# Side-chain recognition between a helical minibinder and an integrase

The site on this integrase mixes two kinds of chemistry. Its helices and loops expose leucines and valines, which invite nonpolar packing, among histidines, arginines and lysines, which need polar partners or access to water. A binder, here a 79-residue protein with three helices, must accommodate both. Every structure and binding effect described here is inferred by computation, not observed.

Target sequence: MQHYFLEQTKTELRLRNYSPKTVKSYLACLADFFAYLSDNPENFNLDKIKQYLLLKQSKGYAPQTVNLYLNAVKFFYYDVLKNCQKIDIKFAKTSKKLPIVLSRAEIALILDQIKNTKHWLMVALAYGAGLRVSEVVSLKAGDIQPDELTIHLKDAKGKKDRLTIIPEKLKNNLYSLVKDRDGGEPLFESERGGRLTERTAQAVFEKALKLSGLKKNATFHSLRHSFATHLLENGTDVRFVQELLGHANIRTTQIYTHVTNPAIKNIKSPF

Starting binder: QSPIQRFFNLVFLKLMDFSEDIDDKGKSEEIKEQMKEFMDEFKKLYEKYRSSGPSNDEEIMKELMSFFSKFQEFEEENQ

Predicted structure:
Amino acid sequence: MQHYFLEQTKTELRLRNYSPKTVKSYLACLADFFAYLSDNPENFNLDKIKQYLLLKQSKGYAPQTVNLYLNAVKFFYYDVLKNCQKIDIKFAKTSKKLPIVLSRAEIALILDQIKNTKHWLMVALAYGAGLRVSEVVSLKAGDIQPDELTIHLKDAKGKKDRLTIIPEKLKNNLYSLVKDRDGGEPLFESERGGRLTERTAQAVFEKALKLSGLKKNATFHSLRHSFATHLLENGTDVRFVQELLGHANIRTTQIYTHVTNPAIKNIKSPF
Amino acid sequence: QSPIQRFFNLVFLKLMDFSEDIDDKGKSEEIKEQMKEFMDEFKKLYEKYRSSGPSNDEEIMKELMSFFSKFQEFEEENQ
Repeated sequence: MQHYFLEQTKTELRLRNYSPKTVKSYLACLADFFAYLSDNPENFNLDKIKQYLLLKQSKGYAPQTVNLYLNAVKFFYYDVLKNCQKIDIKFAKTSKKLPIVLSRAEIALILDQIKNTKHWLMVALAYGAGLRVSEVVSLKAGDIQPDELTIHLKDAKGKKDRLTIIPEKLKNNLYSLVKDRDGGEPLFESERGGRLTERTAQAVFEKALKLSGLKKNATFHSLRHSFATHLLENGTDVRFVQELLGHANIRTTQIYTHVTNPAIKNIKSPF
Repeated sequence: QSPIQRFFNLVFLKLMDFSEDIDDKGKSEEIKEQMKEFMDEFKKLYEKYRSSGPSNDEEIMKELMSFFSKFQEFEEENQ
């Protein structure tokens, strides 16, 4: 069935004098799309087409690559099957940038590129604790509770403080980093003194991403996105993931207590 | 990772990012309450997905697509 439709598409592309490169690209795109459908491709389903293209975009493909998939799918339904009413998807033009998620294996590849131990720990903690770039660079030695595997995050703009978790595998690294330091000192110090800047943290990640060979357009913030989705995939209650990310409306009087909800302390970092 | 789980992840991240934007911009309590309602509906859908076998994935995906469309409209109205 899929082979039949690929041959029909190939014939139609050749009859219209499409370049060999375009023929090859469209057939590759359609082979992938037909495998995704798992149903008869003649059964037009706009929702499945949208779903497919969203999944391609969510893998971090460039907009022009996603448009290649869209154009191949349009050619099949409109020009090969000649019964497609409408594929009016403004996905690549009008949708806001979709979040990019890194797999655990992809994060490991990125981390392997970071030779500076302090920078490695900063990136690993940003992922393992779900931190914004501003939060990770603003951490102080006193914010870390290694024995409890928690971080106490303070918000400078009068927003609520929150707790998040620490990966158990980073416990000893964090002990070593805070050893013999005043609790008010920046956790991640620059060579010049003071804390690392957000730009430096972002540059560390960007360099590591490039060296890893990954083709995704990920940013430092993708570490926090990956933390959130990995907890969700692990079956963590949506409300607890919200709380760890600081998105829940929780009254301030409960945030500073060691445990107002024991379930938060039992959540294991995805790292 | 299954395609439906990946789409749940994407929708969840969109909800979380917009919830943060609402808080940062100090939007009205009415908008914050609507955002809570979207998160509650997402939670119910995700629990349905996690408690169901794969045979229900197509139905749940349709529900999730419908939910996401409503949320995108809400997001656009309240940027």

Each mutant is compared with the baseline, the best design up to that point. Swaps are always in the binder, and the residues they touch belong to the target.

1. The first mutant combines E29D and K43A in helix 2. E29 has no steady partner, while K43 lies against target V238 and R239. With these swaps, the binder is predicted to hold the target more firmly, and both enter the baseline. D29 remains free, A43 keeps only V238, and the binder shifts, separating its E47 from the like-charged target D237. Removing a long, positive side chain from beside an arginine may help, though neither swap is tested alone.

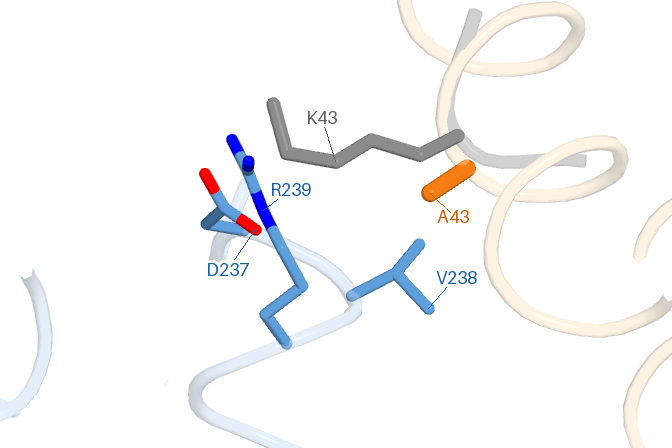
K43A near target D237, V238 and R239, with the old side chain gray, the new one orange and target residues blue. These views use one predicted model apiece and draw its polar contacts as dashes; the discussion ignores those that don't recur across predictions.

2. Consider L10V, L13N and F42Y. L10 touches target P99, L13 touches P99, H225 and T229, and F42 touches L232 and V238. Predicted affinity is lowered, so the baseline stands. N13 hydrogen-bonds to T229 and the H225 backbone, but V10 trades P99 for S58, and Y42 loses L232. Lost nonpolar packing may outweigh the new bonds.

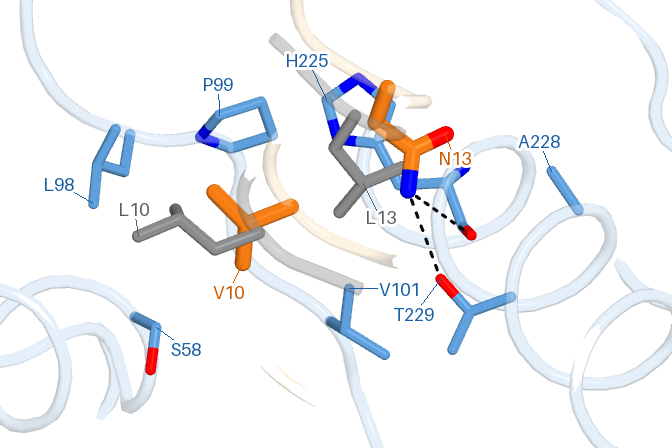
L13N and L10V with target S58, P99, H225 and T229.

3. Here L13N accompanies M65Q and S69D in helix 3. L13 has the same partners as before, M65 rests on target K50 and Q51, and S69 has no lasting contact. Once these swaps are introduced, the modelled interaction weakens, and they are dropped. N13 bonds to H225 and T229, while neither Q65 nor D69 engages the target. Losing the methionine's packing is a plausible cost.

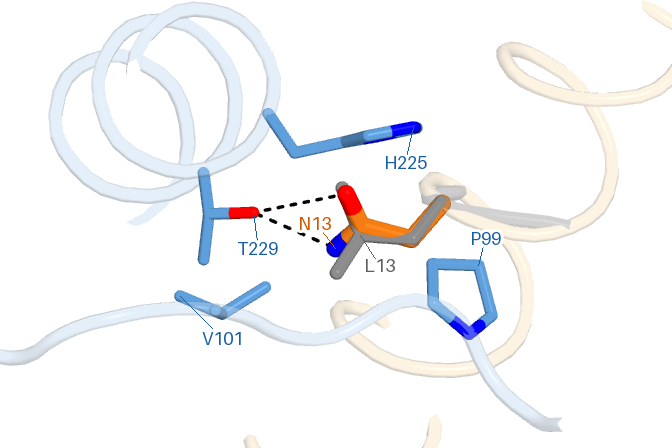
L13N beside target P99, H225 and T229, with the old binder laid onto the new pose.

4. The next swaps are L10F, E33A and K36Q. L10 touches target P99, E33 has no steady partner, and K36 lies along I250 and R251, bonding to the latter's backbone. The set is likely beneficial for predicted binding, and it joins the baseline. F10 reaches Q57 and S58, A33 stays free, and Q36 bonds to Q242 and touches N249. Removing another lysine from beside an arginine may contribute, but the credit cannot be divided.

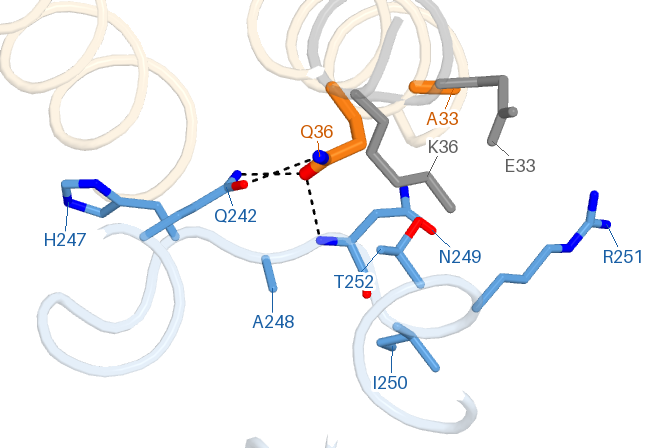
K36Q and E33A with target Q242, N249, I250 and R251.

5. This mutant carries L13N, K14M and M61R. L13 now touches target P99 and H225, K14 grazes L98 and P99, and M61 rests on Q51. With these swaps, the binder is expected to hold the target less firmly, and the baseline is retained. N13 bonds to H225 and T229, and M14 settles on P99, but R61 finds no partner. Replacing a packed methionine with a charge may be the liability.

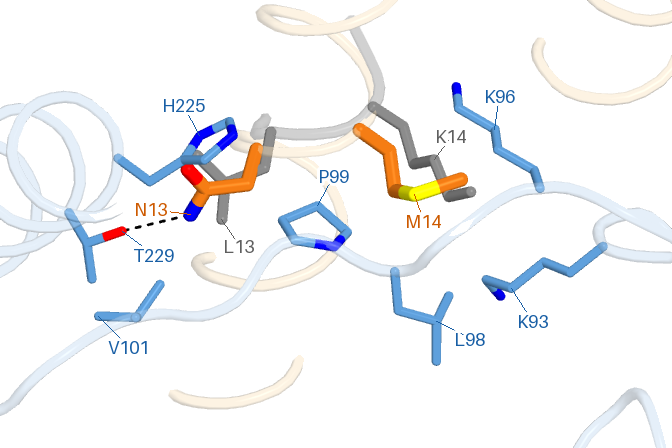
L13N and K14M near target L98, P99, H225 and T229.

6. Consider F10H, D17P and F42Y. F10 lies on target Q57 and S58, D17 bonds to H225, and F42 touches L232 and V238. Computed affinity is neither appreciably raised nor lowered, and the baseline stays. The binder shifts: H10 disengages, P17 meets P99, and Y42 keeps only V238. Proline usually strains a helix, and the contacts do not explain this tolerance.

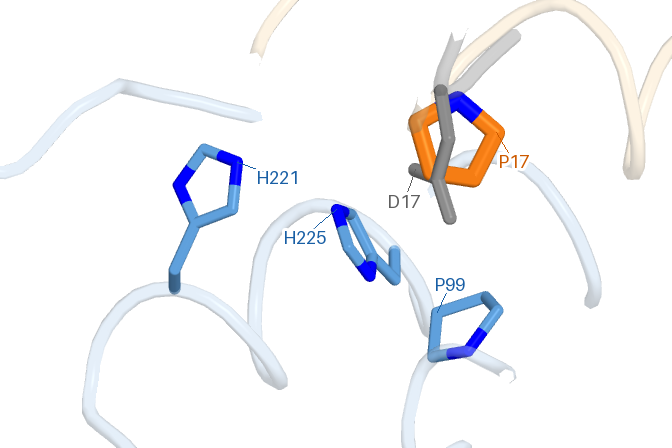
D17P with target P99, H221 and H225.

7. F8Y and F12P both alter helix 1. F8 only brushes target L232, whereas F12 nestles against A228, L232 and V241. Once the pair is introduced, the predicted interaction weakens greatly, and it is discarded. The binder moves, Y8 has no steady contact, and P12 touches only V238. The proline probably does most of the damage, removing a large nonpolar surface along with a backbone hydrogen-bond donor.

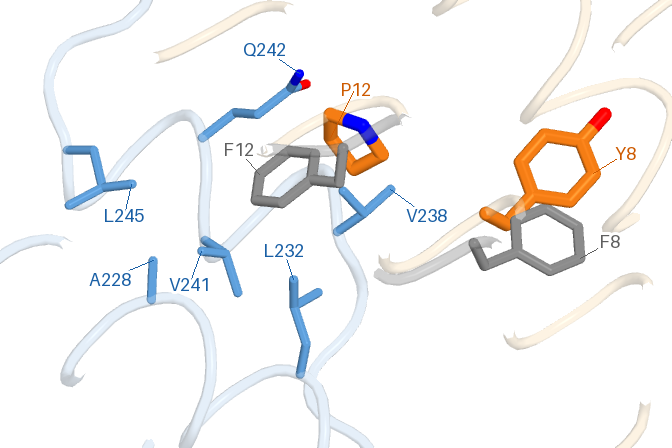
F12P and F8Y with target A228, L232, V238 and V241.

8. The swaps are F7W, A33P and F42L. F7 rests on target L54, A33 is free, and F42 touches L232 and V238. Together they are likely neutral for modelled binding, and none is kept. W7 merely skims Q57, L42 skims V238, and P33 touches nothing steadily. The two phenylalanines may therefore be secondary supports.

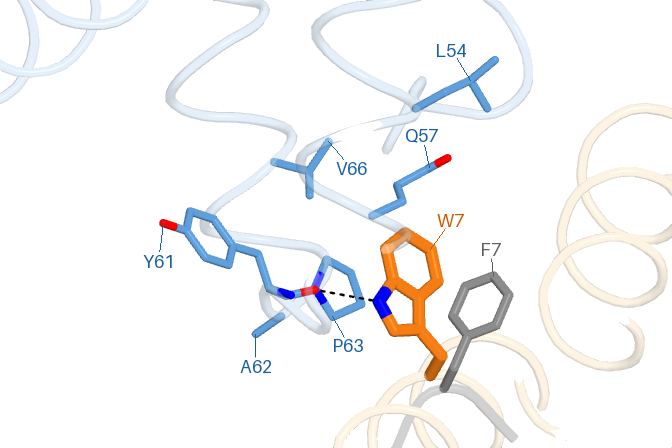
F7W near target L54, Q57 and Y61.

9. This mutant combines R6V, Q36I and E75L. R6 grazes target K59, Q36 bonds to Q242 and touches N249, and E75 forms a salt bridge with K96. With these swaps, the binder is predicted to hold the target about as firmly, leaving the baseline in place. V6 meets L55, I36 meets I250, and L75 disengages. New nonpolar contacts may offset the lost polar ones.

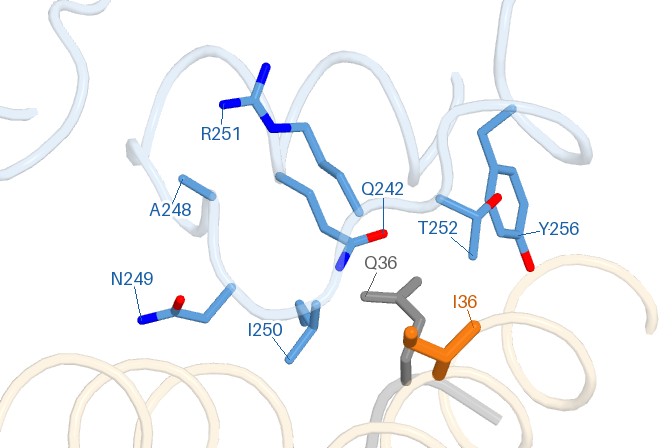
Q36I with target Q242, N249 and I250.

10. Consider F10V and A43Q. F10 touches target Q57 and S58, and A43 touches V238. Predicted affinity is essentially level, so the baseline carries on. V10 retains S58, while Q43 lies against D237 and V238 and bonds to the V238 backbone. Either position 10 can do without its ring, or the glutamine compensates.

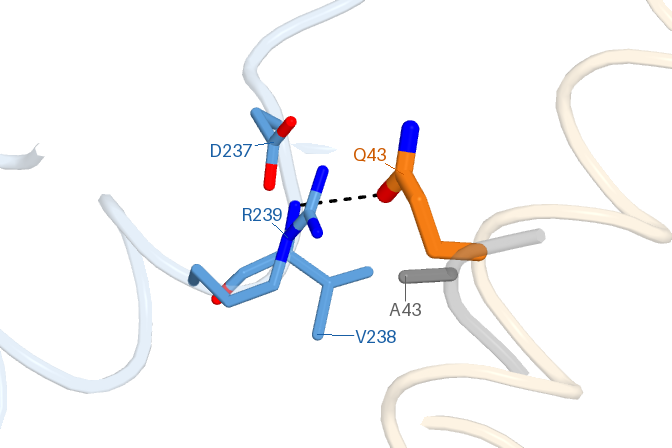
A43Q beside target D237, V238 and R239.

11. The next pair is K14S and A43L. K14 brushes target L98 and P99, and A43 sits on V238. Once these swaps are introduced, the computed interaction weakens, and they are set aside. S14 scarcely reaches P99, and L43 grazes V238, R239, Q242 and T252 without settling. A branched leucine may fit poorly where alanine and a hydrogen-bonding glutamine are accommodated, although the serine could also be responsible.

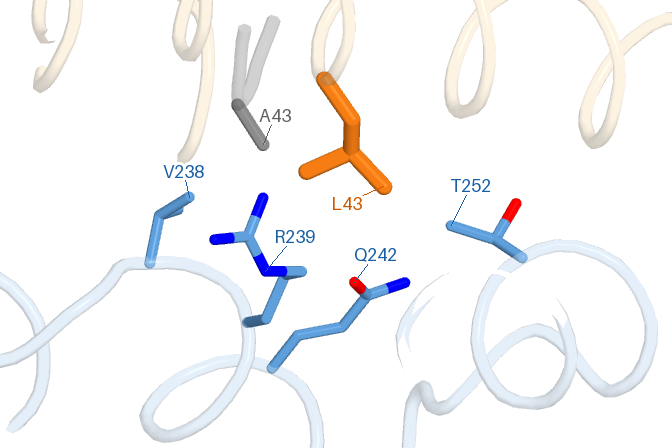
A43L among target V238, R239, Q242 and T252.

12. Here N9A accompanies L13N and K14M. N9 touches target T229 and bonds to E233, L13 touches P99 and H225, and K14 grazes L98 and P99. The combination is predicted to benefit binding, and it becomes the baseline. A9 keeps T229, N13 bonds to T229 and the H225 backbone, and M14 covers L98 and P99. Mutant 5 shares two of these swaps, so the reversal points to adding N9A, keeping binder M61, or both. An asparagine at 13 evidently need not be harmful.

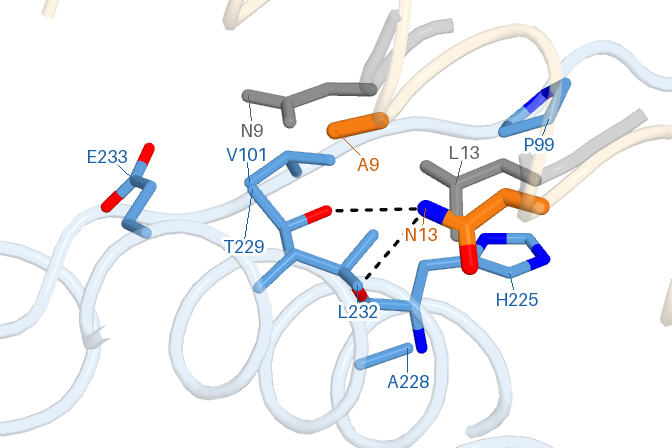
L13N and N9A with target P99, H225, T229 and E233.

13. The swaps are D23E and S69D. D23 lightly touches target K159, and S69 lightly touches K50. They are likely neutral for predicted binding, and the baseline remains. E23 brushes N249, and D69 forms a salt bridge with K50, while the bridge from binder E75 to target K96 disappears. One ion pair may simply replace another.

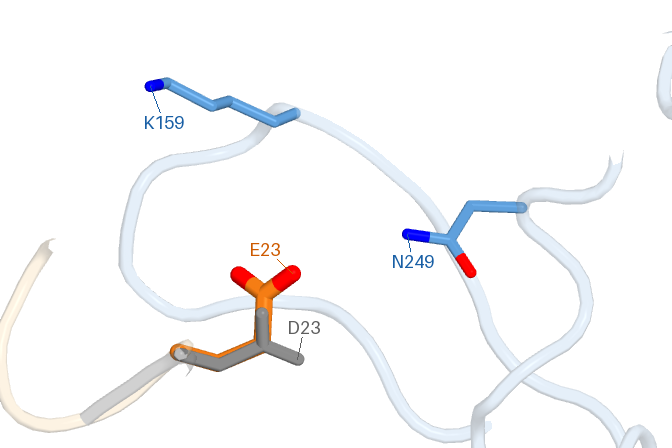
D23E near target K159 and N249.

14. This mutant pairs A9L with F12N. A9 touches target T229, and F12 spans A228, L232, V238, V241, Q242 and L245. With these swaps, the binder is expected to hold the target less firmly, and neither is adopted. L9 extends to L232 and E233, but N12 keeps only L232. As in mutant 7, vacating the phenylalanine's nonpolar patch is the probable cost.

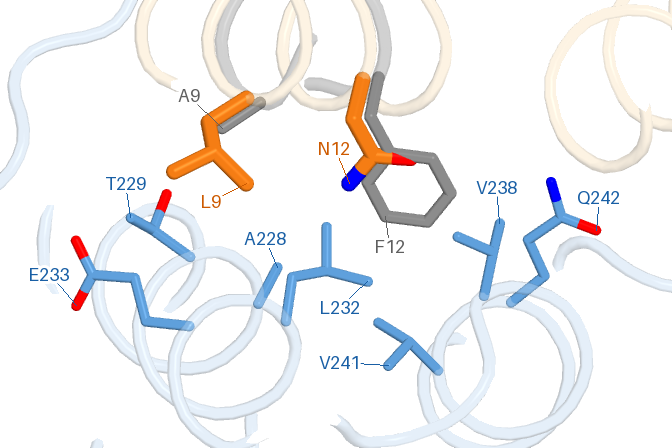
F12N and A9L with target A228, T229, L232, E233, V238 and V241.

The best design overall is mutant 12, carrying N9A, L10F, L13N, K14M, E29D, E33A, K36Q and K43A. Its predicted binding is far stronger than that of the start, and its interface is modelled with confidence.

Final binder: QSPIQRFFAFVFNMLMDFSEDIDDKGKSDEIKAQMQEFMDEFAKLYEKYRSSGPSNDEEIMKELMSFFSKFQEFEEENQ

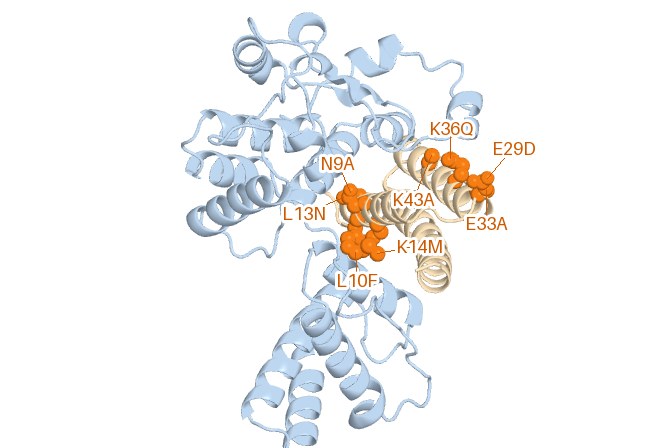
The final complex, with the target pale blue, the binder pale orange and side chains that differ from the start as orange spheres.

The predictions favor an interface carried by helix 1, with a large nonpolar side chain at binder position 12 filling the patch around target L232 and V241. Nearby, the favored combination is alanine at 9, asparagine at 13 bonding to target H225 and T229, and methionine at 14 over target L98 and P99. Binder E20 and D24 pair with target R132, R224 and K159, though neither is varied.

On the flanks, the predictions favor uncharged residues at binder positions 36 and 43, and methionines at 61 and 65 against the target helix bearing Q51. Positions 7, 10 and 42 appear more forgiving. The swaps to avoid are proline or asparagine at 12 and, more tentatively, arginine at 61, glutamine at 65, and leucine at 43 paired with serine at 14. Because swaps always come in groups, each preference for a single position remains an inference.